# A nanobody against a mannose/fructose-specific IIA component

A methionine sits in the middle of this site, on a helical surface lined with other nonpolar side chains and a tyrosine and edged by glutamates. The target is the mannose/fructose-specific IIA component of a Bacillota phosphotransferase system, possibly just one domain of it. All structures were computed, as was every verdict on whether a mutation strengthened, weakened or maintained binding; nothing was measured.

Target sequence: MKVIVVSHGSYARGLVDTAQMIAGEQEDLEAFGLEPEESVDTLREKIRESIEQTSEGEEVLILTDLFYGSPFNTVISLMSECDLYHVTGINLPLMMEVVMGRYAGKSAQEVCKDLLKAAPETVKDVRELYKEVEE

Starting nanobody: QVQLQESGGGLVQPGGSLRLSCAASGSLSNKNLVGWYRQVPGKERELVATIISGIYPYFADSARGRFTISRGNAKNTVYLQMNNLKPEDTAVYYCWSGNFKDRDDETWGQGTQVTVSS

Folding the sequences together gives this model.
């Protein structure tokens, strides 16, 4: 499956770079950022080109930063004409889930379900965790 | 070449716990995946848990929230802590190492039996 991360600014690039620092270089993993002065139409066409370069029969999973943000809405507009999966609110722990789920041969739908299950556990209050290990 | 040896399997009641250990005879530095598969008779081996590059733990759906995975300080030992065990966790558990860039670059242990039964 092809994975595309789309964000405001450099966030998507940072996520992809960090995921590859941990897991090693990943094929079919791309990042696009929307800069303040950049047109949404330009972003939309970059994403469309990436989708169109995807091999026949290969699924596309797109991951965006903020619900209702411009990157999110751009991907929504593409979903009406492209067959793709979309999850928003991506963070680094969830990127690691995607990388491993893809390696394990999971479908895009299975990965989306895994992300929803994992999401509540990706952010932890470390002060509360110390109380649990305190003896 | 690395050899993997499992230990810690056995019989346990439902709701119980077991800790599996895997000792490597050699360096795992060229493998970015180390973890555990399991096999129920008549089925294919399935991933249970792995540590990506010694940093990020990944779990199959059946293991999430019940199992934890860790490495020993010397990097030559991997542990699987299995809590709240269920009869469907009954399987042979294999220590395994792999490589994202080469799926054929795998090393397997000989397996340890885990049986969850009243």
């Amino acid at each position: 499956m092809k994975v595309i991360v789309v964000s405001h600014g450099s966030y998507a690039r940072g996520l992809v770079d960090t995921a590859q620092m941990i897991a090693g270089e990943q094929e079919d993993l791309e990042a696009f950022g929307l800069e303040p002065e950049e047109s949404v139409d330009t972003l939309r066409e970059k994403i469309r080109e990436s989708i169109e370069q995807t091999s026949e029969g290969e699924e596309v999973l797109i991951l965006t930063d903020l619900f209702y943000g411009s990157p999110f809405n751009t991907v929504i507009s593409l979903m009406s004409e492209c067959d793709l999966y979309h999850v928003t609110g991506i963070n680094l722990p969830l990127m690691m889930e995607v990388v491993m789920g893809r390696y394990a041969g999971k479908s895009a739908q299975e990965v989306c379900k895994d992300l929803l299950k994992a999401a509540p556990e990706t952010v932890k209050d470390v002060r509360e965790l110390y109380k649990e290990v305190e003896e | 070449q690395v050899q993997l040896q499992e230990s810690g399997g056995g019989l346990v009641q439902p709701g119980g716990s077991l800790r599996l250990s895997c000792a490597a005879s050699g360096s795992l530095s060229n493998k970015n995946l180390v973890g555990w598969y399991r096999q129920v008779p008549g089925k294919e081996r399935e991933l249970v848990a792995t540590i990506i590059s010694g940093i990020y733990p990944y779990f199959a759906d059946s293991a999430r929230g019940r199992f934890t995975i860790s490495r020993g300080n010397a990097k030559n030992t991997v542990y699987l802590q299995m809590n709240n065990l269920k009869p469907e966790d009954t399987a042979v558990y294999y220590c395994w190492s792999g490589n994202f860039k080469d799926r054929d670059d795998e090393t397997w242990g000989q397996g340890t039996q885990v049986t969850v039964s009243s």

Numbering runs sequentially along each chain, without an antibody scheme. The methionine is target M100, and the starting nanobody surrounded it with L33 from CDR1, T50, I52 and Y58 from CDR2, and F100 from CDR3. Each design was made from the baseline, the best design up to that point, and compared with it.

## CDR2 along the helices

The first design changed S to G at position 53. The serine had rested against target I22 and hydrogen-bonded to its backbone. The mutation was predicted to improve binding and entered the baseline. Glycine only grazed I22, so the benefit may have come from relieving crowding or letting the loop bend more easily.

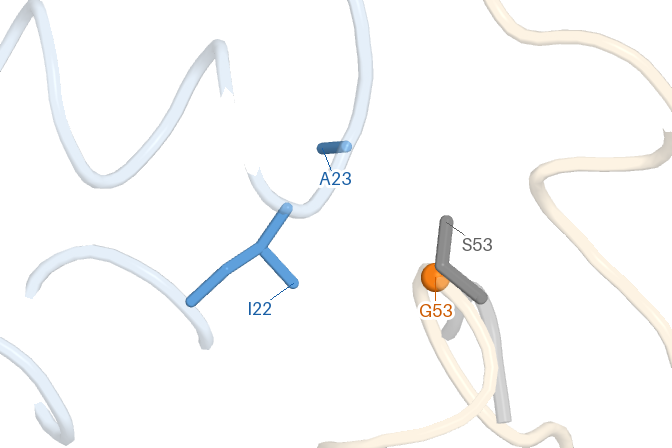
S to G at position 53 near target I22 and A23, with the old side chain gray, the new one orange and target residues blue. In every panel, a dashed line is a polar contact in that particular model; the text follows the consensus of the predictions, so the two can differ.

Next came I to V at position 52, where isoleucine touched target A23, M96 and M100. Predicted binding was essentially unchanged, and the baseline stood. Valine reached the same three residues, suggesting that the extra carbon was dispensable, although binder W96 lost contact with target Y103.

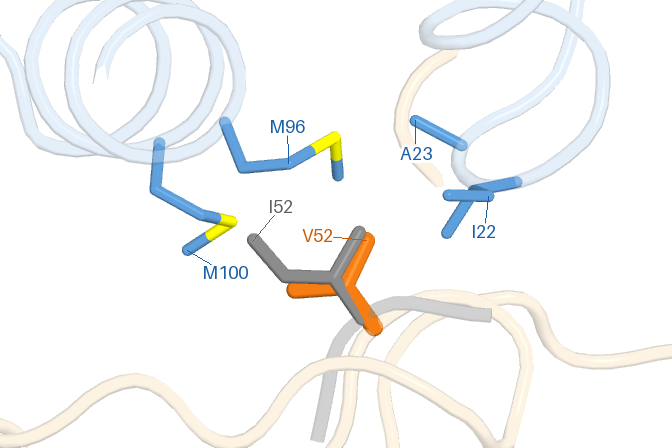
I to V at position 52, with target I22, A23, M96 and M100.

The same I to V at position 52 was then paired with Y to W at position 58. The tyrosine had lain against target E97, M100 and G101 and hydrogen-bonded to target K106. This pair was predicted to improve binding, and both mutations were kept. Tryptophan covered target M100 and A104, while binder L47 gained contact with target Y103. Since valine alone had been neutral, the gain probably came from the broader ring burying more nonpolar surface.

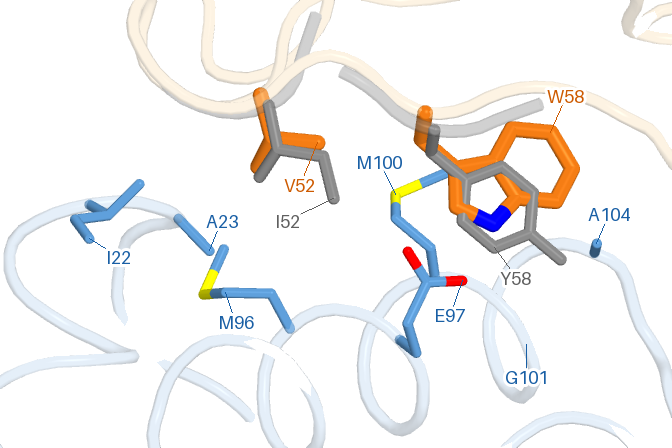
I to V at position 52 and Y to W at position 58, with target A23, M96, M100 and A104.

## The edge of CDR3

One design changed E to L at position 106, where the binder's glutamate only brushed target Y103. This made no real difference to predicted binding and was not retained. Leucine found no lasting partner, as might be expected at the fringe of the site.

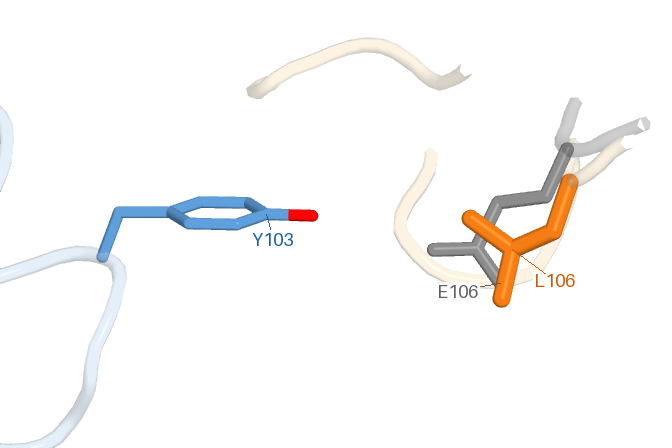
E to L at position 106, with target Y103.

## The side chains around target M100

V to T at position 52 came together with P to Q at position 57. The valine touched target A23, M96 and M100, whereas the proline had no consistent contact. The design was predicted to impair binding. Threonine met target I22 and A23 but neither methionine, and glutamine stayed clear of the target. A hydroxyl may suit this greasy spot poorly, though losing proline could also have loosened the loop.

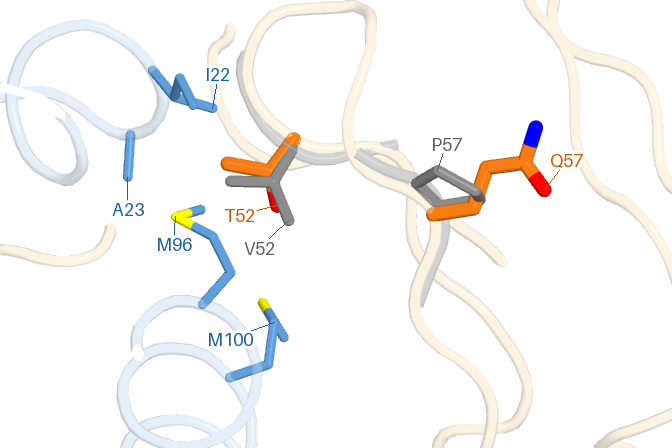
V to T at position 52 and P to Q at position 57, with target I22, A23, M96 and M100.

Another design combined L to F at position 33 with Y to W at position 56. The leucine lay against target M100 and Y103; the tyrosine touched target M96 and hydrogen-bonded to E97. Together they were predicted to impair binding. Phenylalanine kept leucine's partners, and tryptophan reached target M96, E97 and M100 without the hydrogen bond. Binder T50 and V52 each lost a methionine contact, so the larger rings may have crowded out their neighbors.

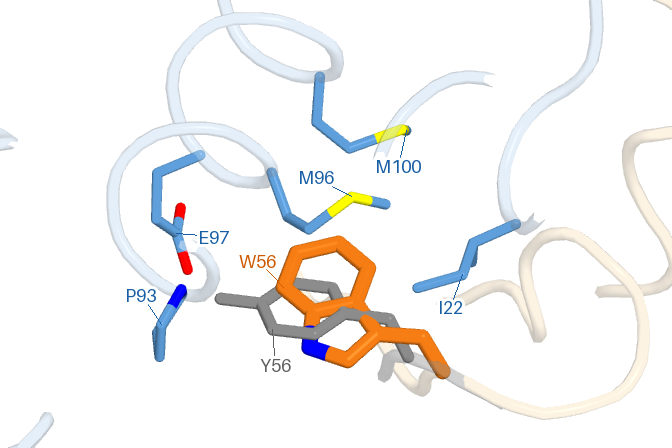
Y to W at position 56, with target M96, E97 and M100.

G to D at position 53 was tried with F to L at position 100. The glycine skirted target I22, and the phenylalanine contacted target A23, Q26, V99, M100 and Y103. Here the mutations were predicted to impair binding severely. Aspartate pressed against I22, and leucine kept all the ring's partners except Q26. A charge beside a nonpolar residue and the loss of the ring were both plausible costs, which this design could not separate.

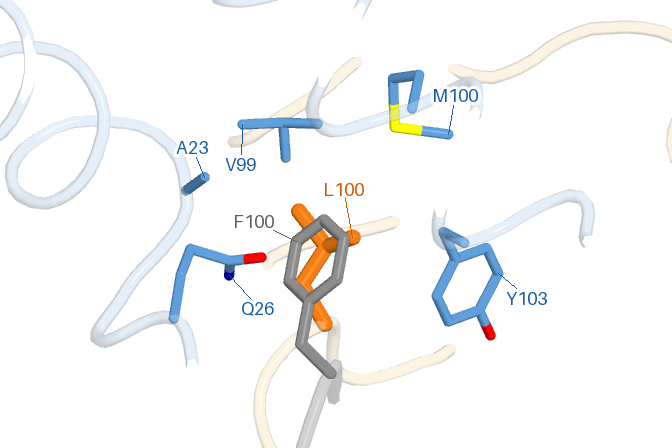
F to L at position 100, with target A23, Q26, V99, M100 and Y103.

W to K at position 58 replaced the ring covering target M100 and A104. It was predicted to impair binding greatly. No reliable bound arrangement emerged, leaving no contacts to interpret, but a slender, charged chain would be a poor cover for that nonpolar patch.

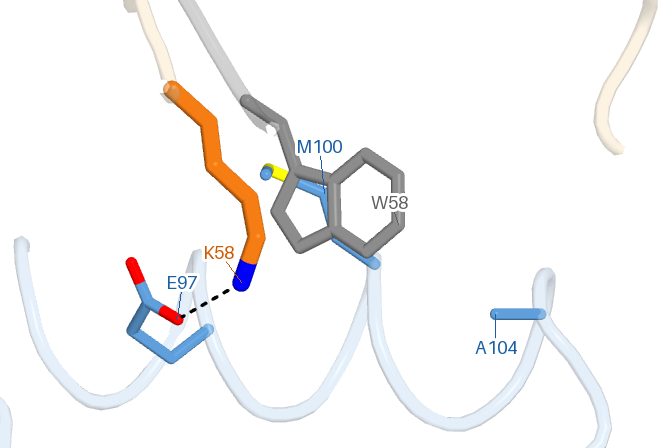
W to K at position 58, with target E97, M100 and A104.

The same ring over target M100 and A104 was removed by W to S at position 58. This too was predicted to impair binding by a wide margin. Serine hydrogen-bonded to target E97 but left the patch uncovered, and binder R64 lost its salt bridge to E97. A small polar contact apparently could not replace the buried aromatic surface.

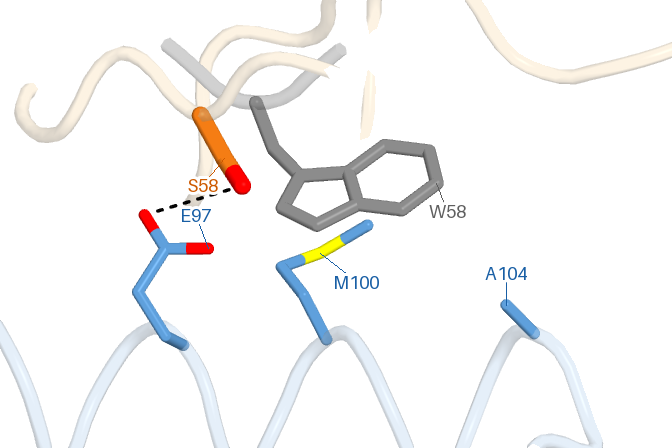
W to S at position 58, with target E97, M100 and A104.

## The rim beside target I22

G to F at position 53 was combined with K to N at position 101. The glycine lay just within reach of target I22, while the lysine touched target E25 and E27 and formed a salt bridge with E25. The combination was predicted to impair binding sharply, and the complex could not be modelled with confidence. Either added bulk or the lost positive charge might have been responsible.

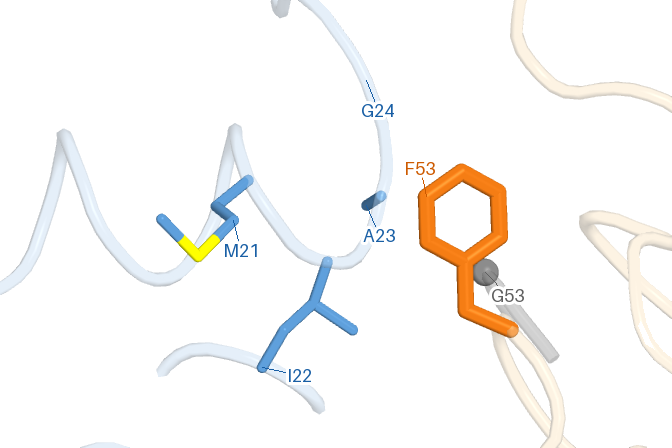
G to F at position 53, with target M21, I22, A23 and G24.

G to L at position 53 altered only the glycine beside target I22. By itself, it was predicted to impair binding drastically. Again the nanobody's placement was uncertain. Given that glycine had also outdone serine, this turn probably had little room for a side chain, or needed glycine's backbone freedom.

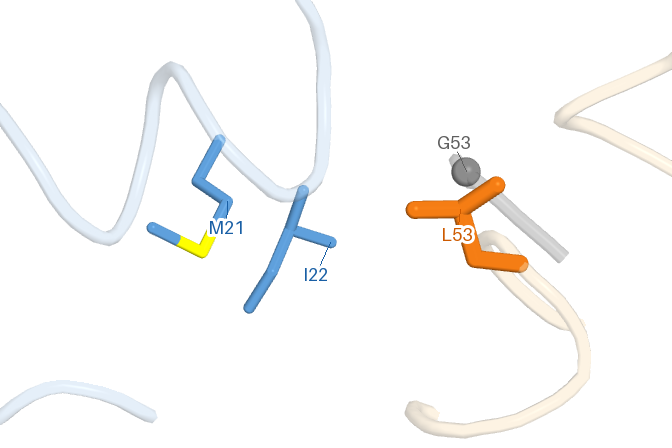
G to L at position 53, with target M21 and I22.

## The face from target M96 to Y103

A further design made Y to M at position 56 and F to M at position 100. The tyrosine had contacted target M96 and E97, and the phenylalanine had spanned target A23, Q26, V99, M100 and Y103. The pair was predicted to impair binding. The new methionines kept the nonpolar partners but lost the E97 hydrogen bond and the Q26 contact, respectively. Flexible chains may have supported the interface less well than rings, though neither mutation was tested alone.

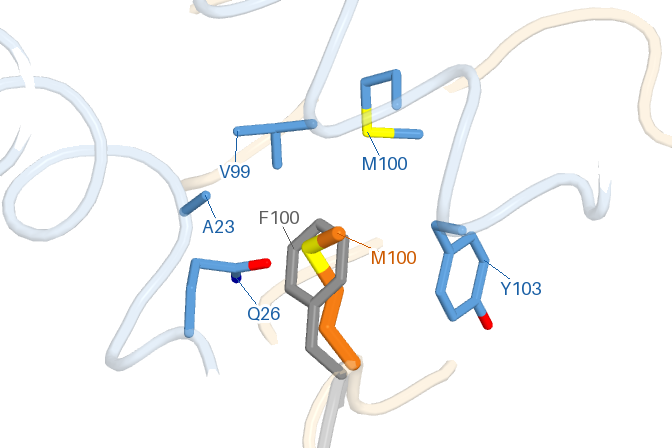
F to M at binder position 100, with target A23, Q26, V99, M100 and Y103.

L to G at position 33 removed the side chain lying against target M100 and Y103. It was predicted to improve binding, and the design became the baseline. Glycine made no lasting contact itself, and a few contacts elsewhere disappeared. However, binder Y37 now hydrogen-bonded to target Y103, V52 reached target I22, and G53 formed a backbone-to-backbone hydrogen bond with I22. Removing the leucine seems to have let the nanobody settle into a better fit.

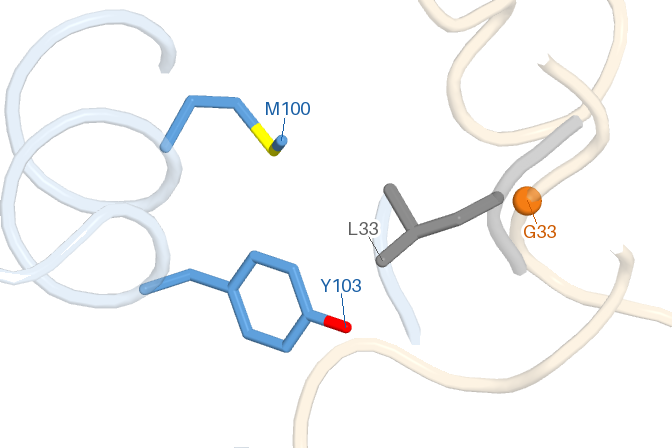
L to G at position 33, with target M100 and Y103.

Y to S at position 56 was then paired with F to Y at position 100. The old tyrosine touched target M96 and hydrogen-bonded to E97; the phenylalanine touched target A23, M100 and Y103, with a backbone hydrogen bond to Q26. This design was predicted to impair binding heavily. The new tyrosine kept all of phenylalanine's contacts, whereas serine no longer engaged the target, and binder R103 lost a hydrogen bond to target Y103. That pointed toward position 56, without excluding a cost from the added hydroxyl at 100.

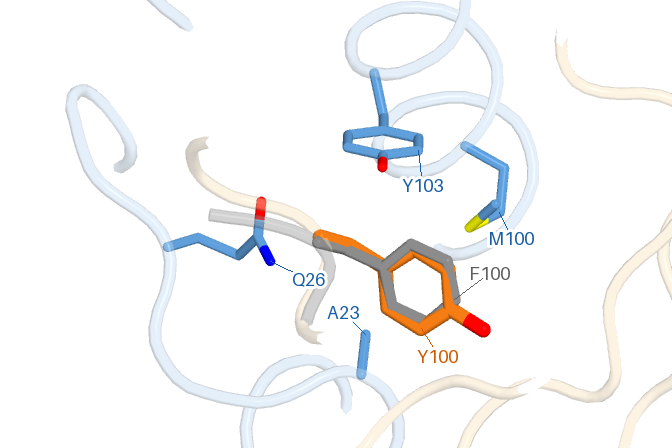
F to Y at position 100, with target A23, Q26, M100 and Y103.

## The contacts with target I22 and A23

N to T at position 32 accompanied I to V at position 55. The asparagine rested on target A23 and the isoleucine on target I22. Binding was predicted to stay about the same, so neither was adopted. Both contacts survived, and threonine added a hydrogen bond to the A23 backbone without evident benefit.

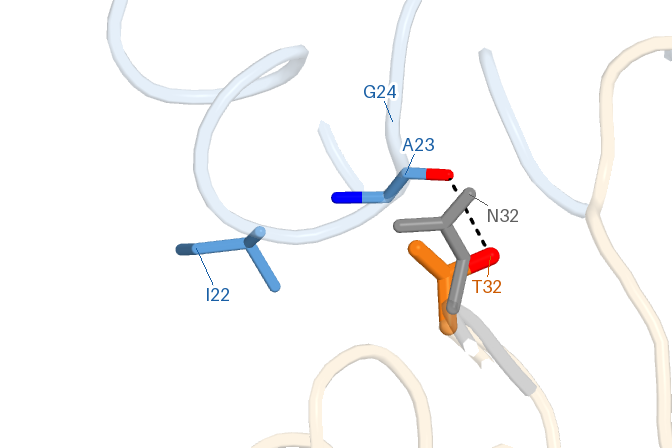
N to T at position 32 in the double mutant, with target I22, A23 and G24.

N to T at position 32 was also made alone, again replacing the asparagine against target A23. It left predicted binding much as before, and the baseline remained. Threonine touched A23 without the hydrogen bond this time, suggesting that the bond was marginal.

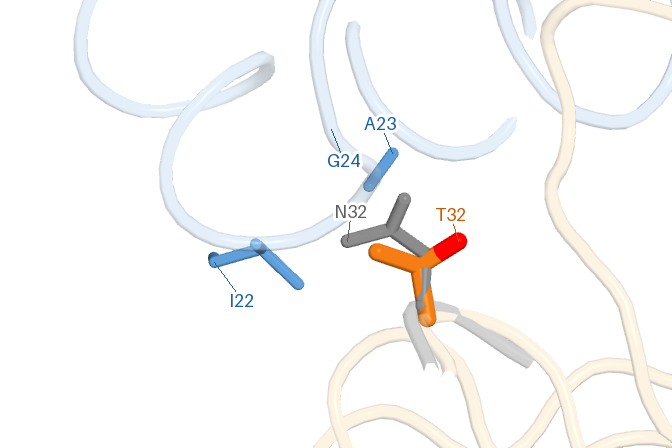
N to T at position 32 alone, with target I22, A23 and G24.

## What the site favors

The best design carried L to G at position 33, I to V at position 52, S to G at position 53 and Y to W at position 58. It was predicted to bind far better than the starting nanobody, with moderate confidence in the modelled interface.

Final nanobody: QVQLQESGGGLVQPGGSLRLSCAASGSLSNKNGVGWYRQVPGKERELVATIVGGIYPWFADSARGRFTISRGNAKNTVYLQMNNLKPEDTAVYYCWSGNFKDRDDETWGQGTQVTVSS

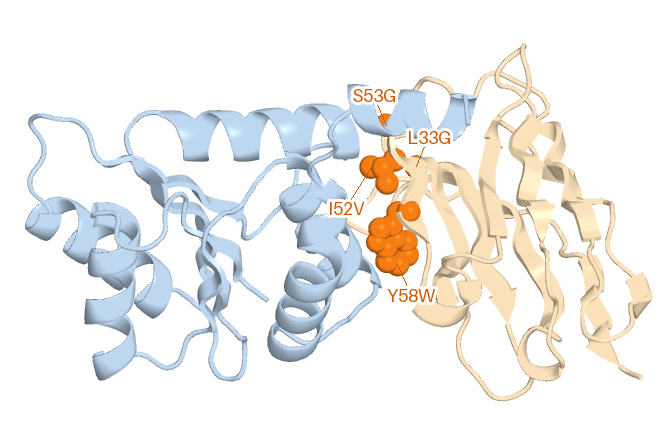
The whole final complex, with the target pale blue, the binder pale orange and side chains that differ from the start as orange spheres.

The predictions favored a nonpolar cover over target M100: tryptophan at binder position 58, valine or isoleucine at 52, and phenylalanine at 100, alongside tyrosine at 56 to touch target M96 and hydrogen-bond to E97. Support for the last two was less direct, since each was replaced only in double mutants. Around this core, the model paired binder K101 with target E25 and E27, and binder R64 with target E97.

The predictions also favored leaving space, with glycine at binder positions 33 and 53, while the modest changes at 32, 55 and 106 mattered little. They argued most clearly against bulk at 53 and against a small or charged residue in place of the ring at 58.